# Side-chain choices for a minibinder against a putative 3-methyladenine DNA glycosylase

How does a small protein grip a surface that is both charged and oily? This site on a putative 3-methyladenine DNA glycosylase mixes arginines and lysines with tyrosines, aliphatic side chains and glycine-containing loops. Any polar group that a binder covers gives up water and needs something in return.

Here a 68-residue minibinder is varied step by step, and each variant is compared with the baseline, the best design up to that point. All structures and binding changes come from a computer model judging predicted interfaces, and none is measured.

Target sequence: MKLLSENFFARDTVAVARDLLGKVVMVNGCSARVVETEAYKQDKASHAYKKTERSLLMYDTYGYVYVYLIYGMYWCLNFTTEKKGVGAVLIRAVEPLSGIEEMKKRRKEEIIATNLCSGPGKVCMALGIDKRLNGLKIGNEVKLFEDNYLVKEIRKSSRIGIKEAQHLPWRFFVEGNKFVSRG

Starting binder sequence: DKMLDEIREILRTVGDSKEARERAAKVHFKYLTKEEDEYIDQDDFEDLVVEKLETFSTDEEIIKFLAR

## Y39->K and I40->A

What do Y39->K and I40->A do to the strength of the complex?

Nothing notable, the model predicts. In this binder loop, Y39 rests on target A45, whereas K39 lies against target Y40 and H47. Alanine at binder position 40 gives up packing on target I70 but keeps the backbone hydrogen bond to Y71. Binder D44 also loses its salt bridge to target R182. Gains and losses may cancel, and neither substitution is kept.

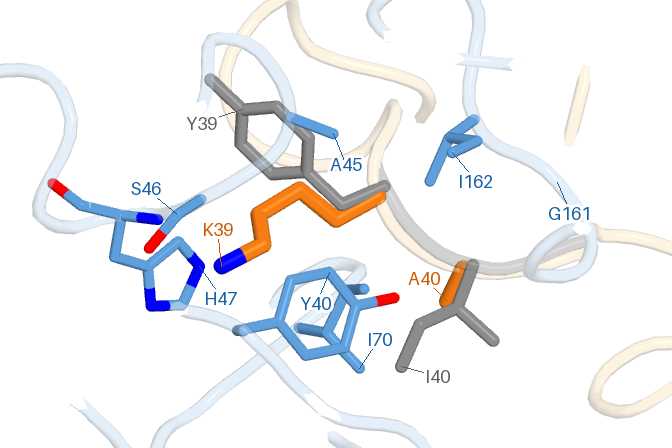
Y39->K and I40->A, with old side chains gray, new ones orange and target residues, including Y40, A45, H47 and I70, blue. In every panel, a dashed line is a polar contact in that particular model; the description keeps to bonds found in a majority of the models.

## Y39->V and I40->T

Any binding penalty from Y39->V with I40->T?

None is predicted, and no bonus either. Binder position 39 trades target A45 for K163. Threonine at 40 touches target I70 and Y71 but lacks the backbone hydrogen bond to Y71. Being branched like isoleucine, it may fill a similar space. The starting design remains the baseline.

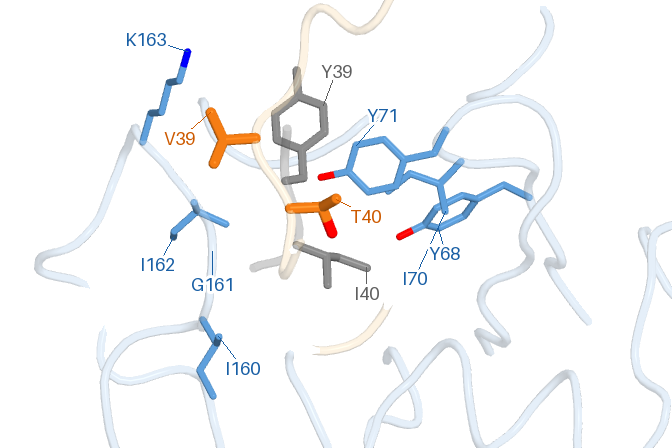
Y39->V and I40->T near target I70, Y71 and K163.

## S17->P and V49->T

Are S17->P and V49->T worth making?

Probably, yes: a gain in binding is predicted. Position 17, in the binder's second helix, has no lasting target contact before or after. In the third helix, V49 leans on target Y74 and makes a backbone hydrogen bond to it. Threonine, similar in shape but carrying a hydroxyl, keeps that bond and replaces the packing with further hydrogen bonding.

Nearby, binder D41 gains a salt bridge to target R92, while binder D44 leaves target R92 and R182 for G119 and the G121 backbone. T49 is the more obvious contributor, though the pairing leaves credit uncertain. Both substitutions enter the baseline.

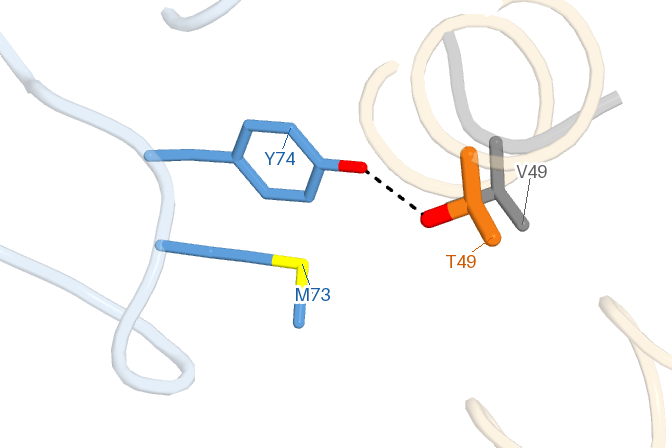
V49->T beside target M73 and Y74.

## Y39->K

What is the verdict on Y39->K alone?

Detrimental to predicted binding. In this baseline, binder Y39 only grazes target Y71 and the I160 to I162 loop. Lysine reaches target Y40 and L90 and hydrogen-bonds with A45 and R92, so the added contacts do not explain the decline. A cost for partly burying its charge is one possibility. Tyrosine stays.

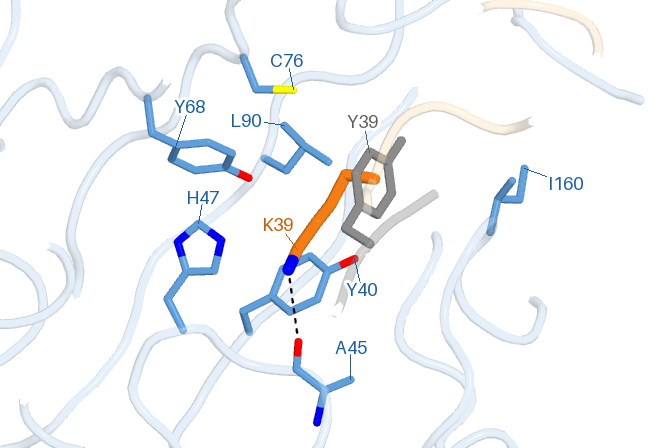
Y39->K among target Y40, A45, H47 and L90.

## Y39->G and T49->V

Do Y39->G and T49->V improve recognition of the target?

No, modelled recognition worsens. Glycine at binder position 39 merely skims target I160 to I162 and may loosen the binder's loop. Valine at 49 packs against target Y74 again, now without hydrogen bonding, and binder D41 loses its salt bridge to target R92. This fits a useful role for the threonine hydroxyl, but either substitution could be responsible. Both are dropped.

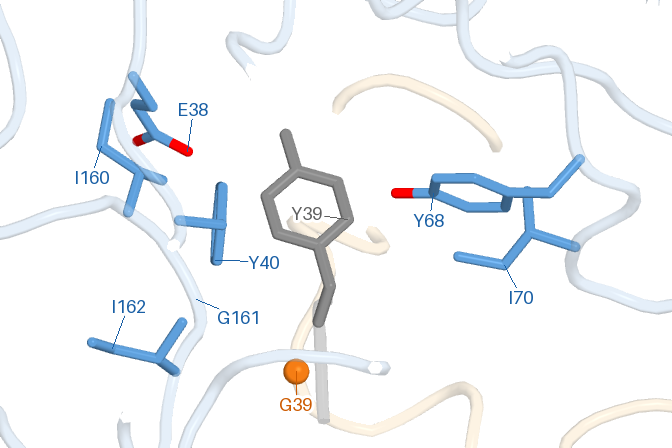
Y39->G near target I160, G161 and I162.

## T33->S and F45->Y

How does binding fare with T33->S and F45->Y?

It is predicted to improve. In the binder's second helix, T33 hardly reaches the target, whereas serine makes a backbone hydrogen bond to target K163. In the third helix, the ring at 45 stays against target Y71 and Y74, exchanging I70 and G121 for M73. Tyrosine may suit this patch by preserving aromatic packing while adding a polar edge. Their separate effects are unknown, and both are carried forward.

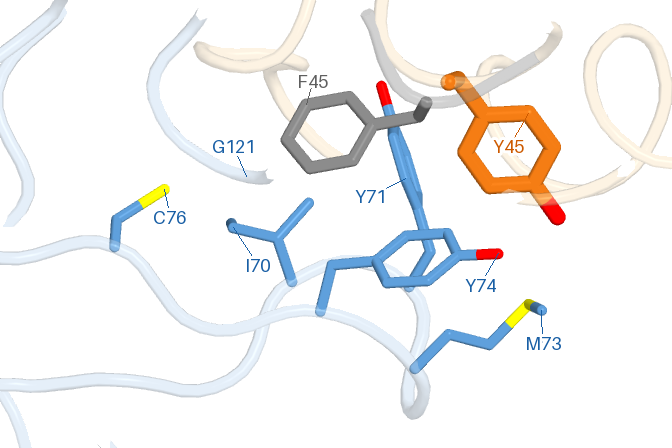
F45->Y with target I70, Y71, M73 and Y74.

## E36->D

What does E36->D do to the strength of the complex?

Little or nothing, by the model's estimate. Either acid at this binder loop position lies against target Y71, and binder D44 picks up contact with target G121. Touching Y71 apparently does not require glutamate's extra length. The baseline keeps E36.

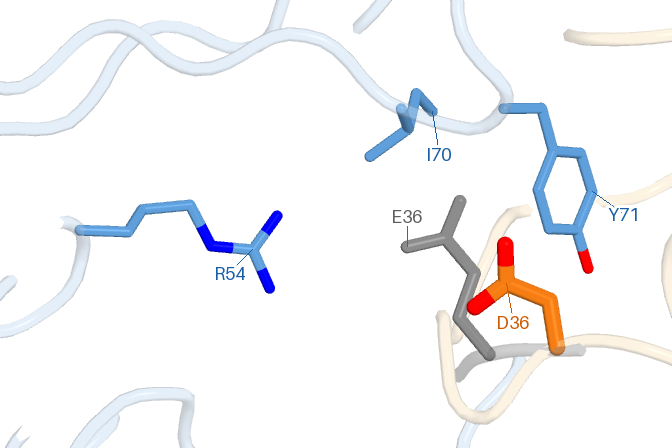
E36->D near target R54, I70 and Y71.

## S33->A and E54->P

Any binding penalty from S33->A with E54->P?

Yes, a large predicted one. The model can no longer place the binder reliably, so new contacts cannot be read. Previously, binder S33 hydrogen-bonds through its backbone to target K163, and binder E54 pairs with target K108. Proline removes that charge and lacks the amide hydrogen a helix uses, so it may disrupt the third helix, although alanine could share the blame. Neither is kept.

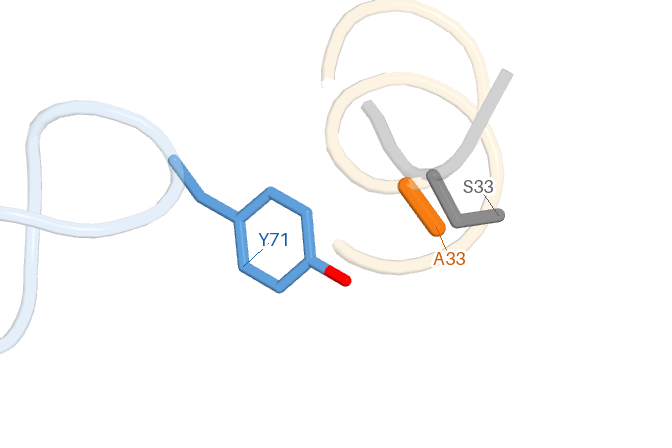
S33->A near target Y71, with the variant laid onto the baseline's pose.

## L48->P and R68->K

Would L48->P and R68->K be worthwhile?

Probably not; binding is predicted to fall steeply, and no trustworthy arrangement of the complex emerges. Binder L48 nestles among target Y74, R107, G121, K122 and M125, while the binder's terminal R68 just brushes target G72 and M73. Proline is the likelier culprit, since it shrinks a well-surrounded side chain and may bend the third helix, whereas lysine conserves charge. The baseline stands.

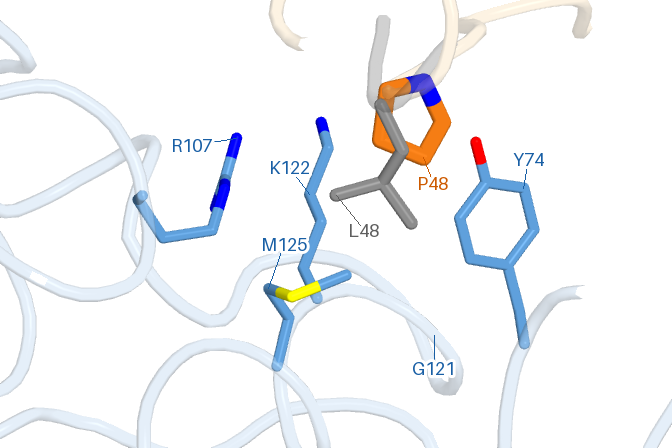
L48->P overlaid on the baseline's pose, among target Y74, R107, G121, K122 and M125.

## H28->D

And the verdict on H28->D?

Severely detrimental in the prediction, which yields no dependable binding position. H28, in the binder's second helix, sits against target M73. Aspartate replaces its ring with a short, charged group, probably a poor neighbour for methionine and also less favourable in a helix. Histidine is retained.

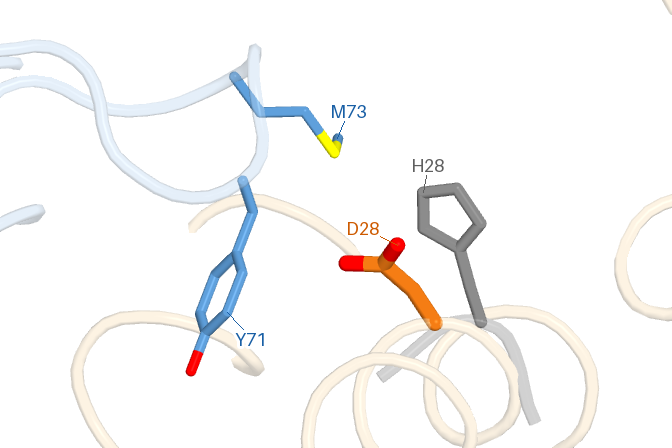
H28->D superimposed on the baseline's pose, beside target Y71 and M73.

## E36->S and Y39->P

Do E36->S and Y39->P confer improved recognition?

Yes, computed recognition improves. Binder position 36 goes from packing against target Y71 to a backbone hydrogen bond with K163. Binder Y39 by now has broad contacts, including target Y40, A45, H47 and R92, whereas proline touches only I162. Binder D43 gains a salt bridge to target R182.

Proline restricts the backbone, so a better-set loop may outweigh the lost contacts, though serine's share cannot be separated. Both substitutions join the baseline.

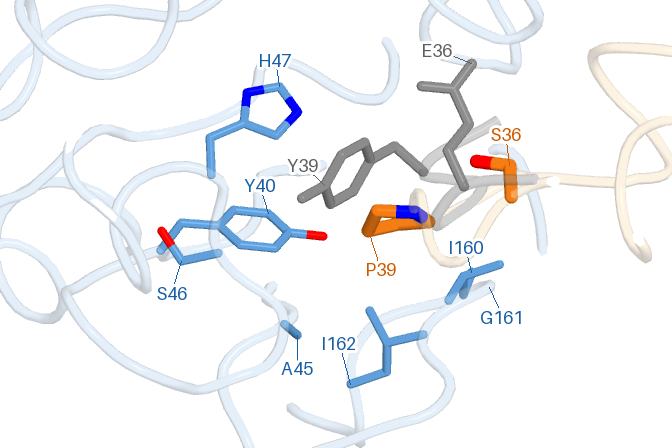
E36->S and Y39->P with target Y40, A45, H47 and I162.

## I40->A

What is the binding outcome of I40->A alone?

Improved binding is predicted. In this baseline, binder I40 touches only target Y71. Alanine contacts both I70 and Y71, and its backbone hydrogen-bonds to that of target G161. The smaller side chain plausibly lets the loop settle closer.

The same substitution brings no gain and no G161 bond when paired with Y39->K in the starting design, which suggests that its value depends on its neighbours. A40 is carried forward.

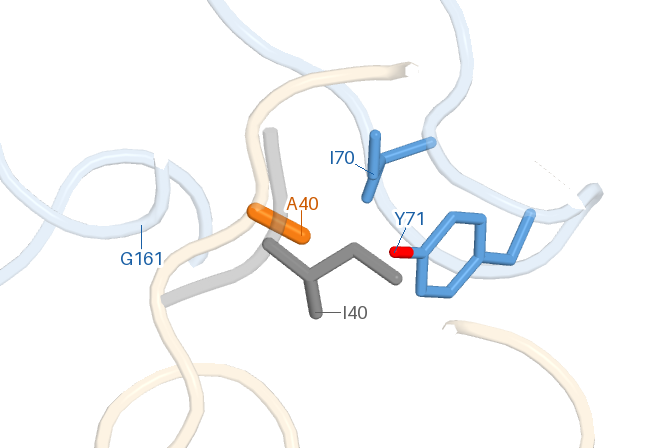
I40->A beside target I70, Y71 and G161.

## E38->Y and D44->M

What do E38->Y and D44->M do to the strength of the complex?

They weaken it greatly in the model. In the binder loop, E38 forms a salt bridge with target R54, touches I70 and makes a backbone hydrogen bond to Y71. Tyrosine moves instead to target A45, H47 and G161 to K163.

In the third helix, methionine at 44 still covers target G119 to G121 but loses aspartate's hydrogen bonds to the G121 and K122 backbone. Extra bulk seems a poor replacement for these polar links, though either substitution might dominate. Both are discarded.

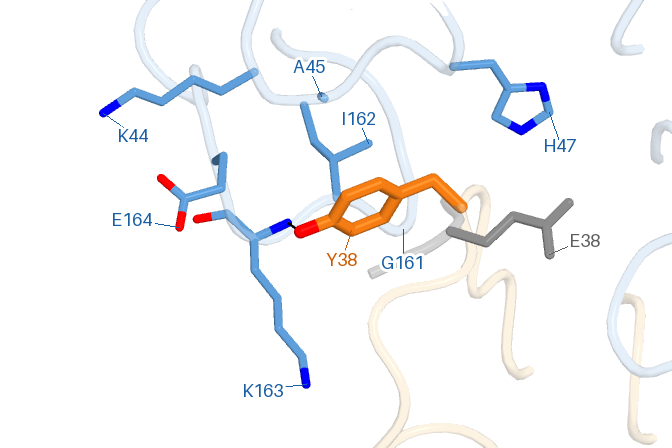
E38->Y near target A45, H47, G161, I162 and K163.

## D43->N

Is there a binding penalty from D43->N?

Yes, a heavy one is predicted. D43, in the binder's third helix, forms a salt bridge with target R182, which asparagine scarcely contacts. Binder E38 also loses its hold on target I70 and Y71. Because asparagine is nearly the same size as aspartate, the missing charge is the likely cause. D43 stays.

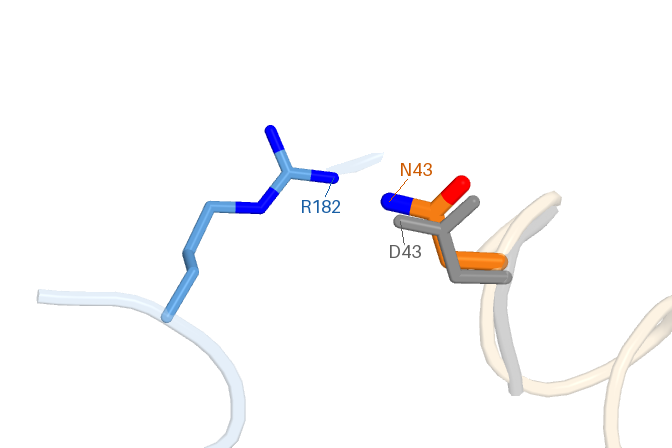
D43->N beside target R182.

## L48->Q

Is L48->Q worth making?

Probably not; a large drop in binding is expected. Glutamine at this third-helix position still meets target Y74, G121 and K122, but loses R107 and M125. Binder R68 also loses its hydrogen bond to the target G72 backbone. Glutamine is generally comfortable in helices, so this result, alongside the proline variant, suggests a need for leucine's nonpolar bulk. L48 is retained.

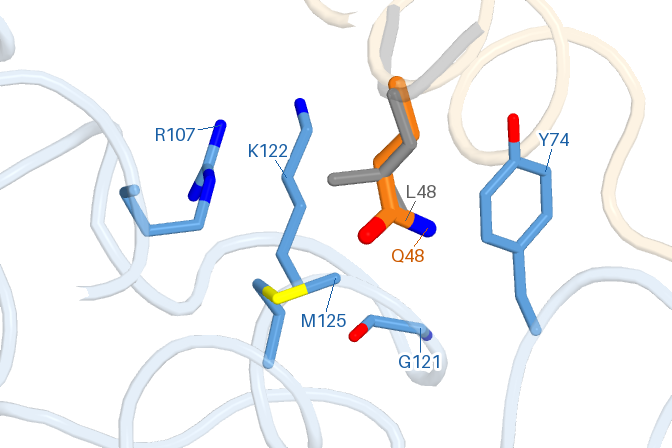
L48->Q among target Y74, R107, G121, K122 and M125.

## The resulting design

Which design comes out best overall?

The one carrying S17->P, T33->S, E36->S, Y39->P, I40->A, F45->Y and V49->T. It is predicted to bind far better than the starting design, and its interface is modelled with confidence.

Final binder sequence: DKMLDEIREILRTVGDPKEARERAAKVHFKYLSKESDEPADQDDYEDLTVEKLETFSTDEEIIKFLAR

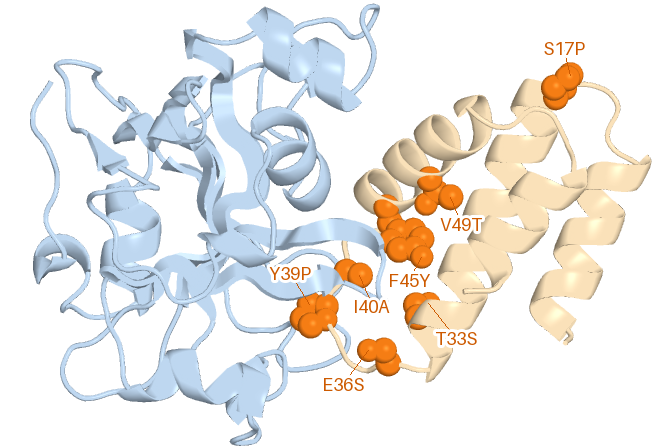
The whole final complex, with the target pale blue, the binder pale orange and side chains that differ from the start as orange spheres.

## What does this target want from a binder?

The predictions favour acids placed against the target's basic residues. Binder D43, paired with target R182, has the clearest support. Binder E38, D41, D47, E51 and E54 also form salt bridges, while binder D44 hydrogen-bonds to the target backbone at G121 and K122.

They also favour leucine at binder position 48, reaching target M125, and close cover over target Y71, M73 and Y74. Binder H28, F29, L32, Y45 and F65 supply that cover, with T49 adding hydrogen bonding. In and beside the binder loop, the preferred combination is compact: serines at 33 and 36, proline at 39 and alanine at 40, with backbone hydrogen bonds to target K163 and G161.

The predictions argue against neutralising binder D43, or placing glutamine at 48, aspartate at 28 or lysine at 39. Paired substitutions add less certain warnings against proline at 48 or 54 and bulky, uncharged replacements at 38 and 44. Added contacts alone do not ensure a predicted gain, and a loop substitution is best judged together with its neighbours.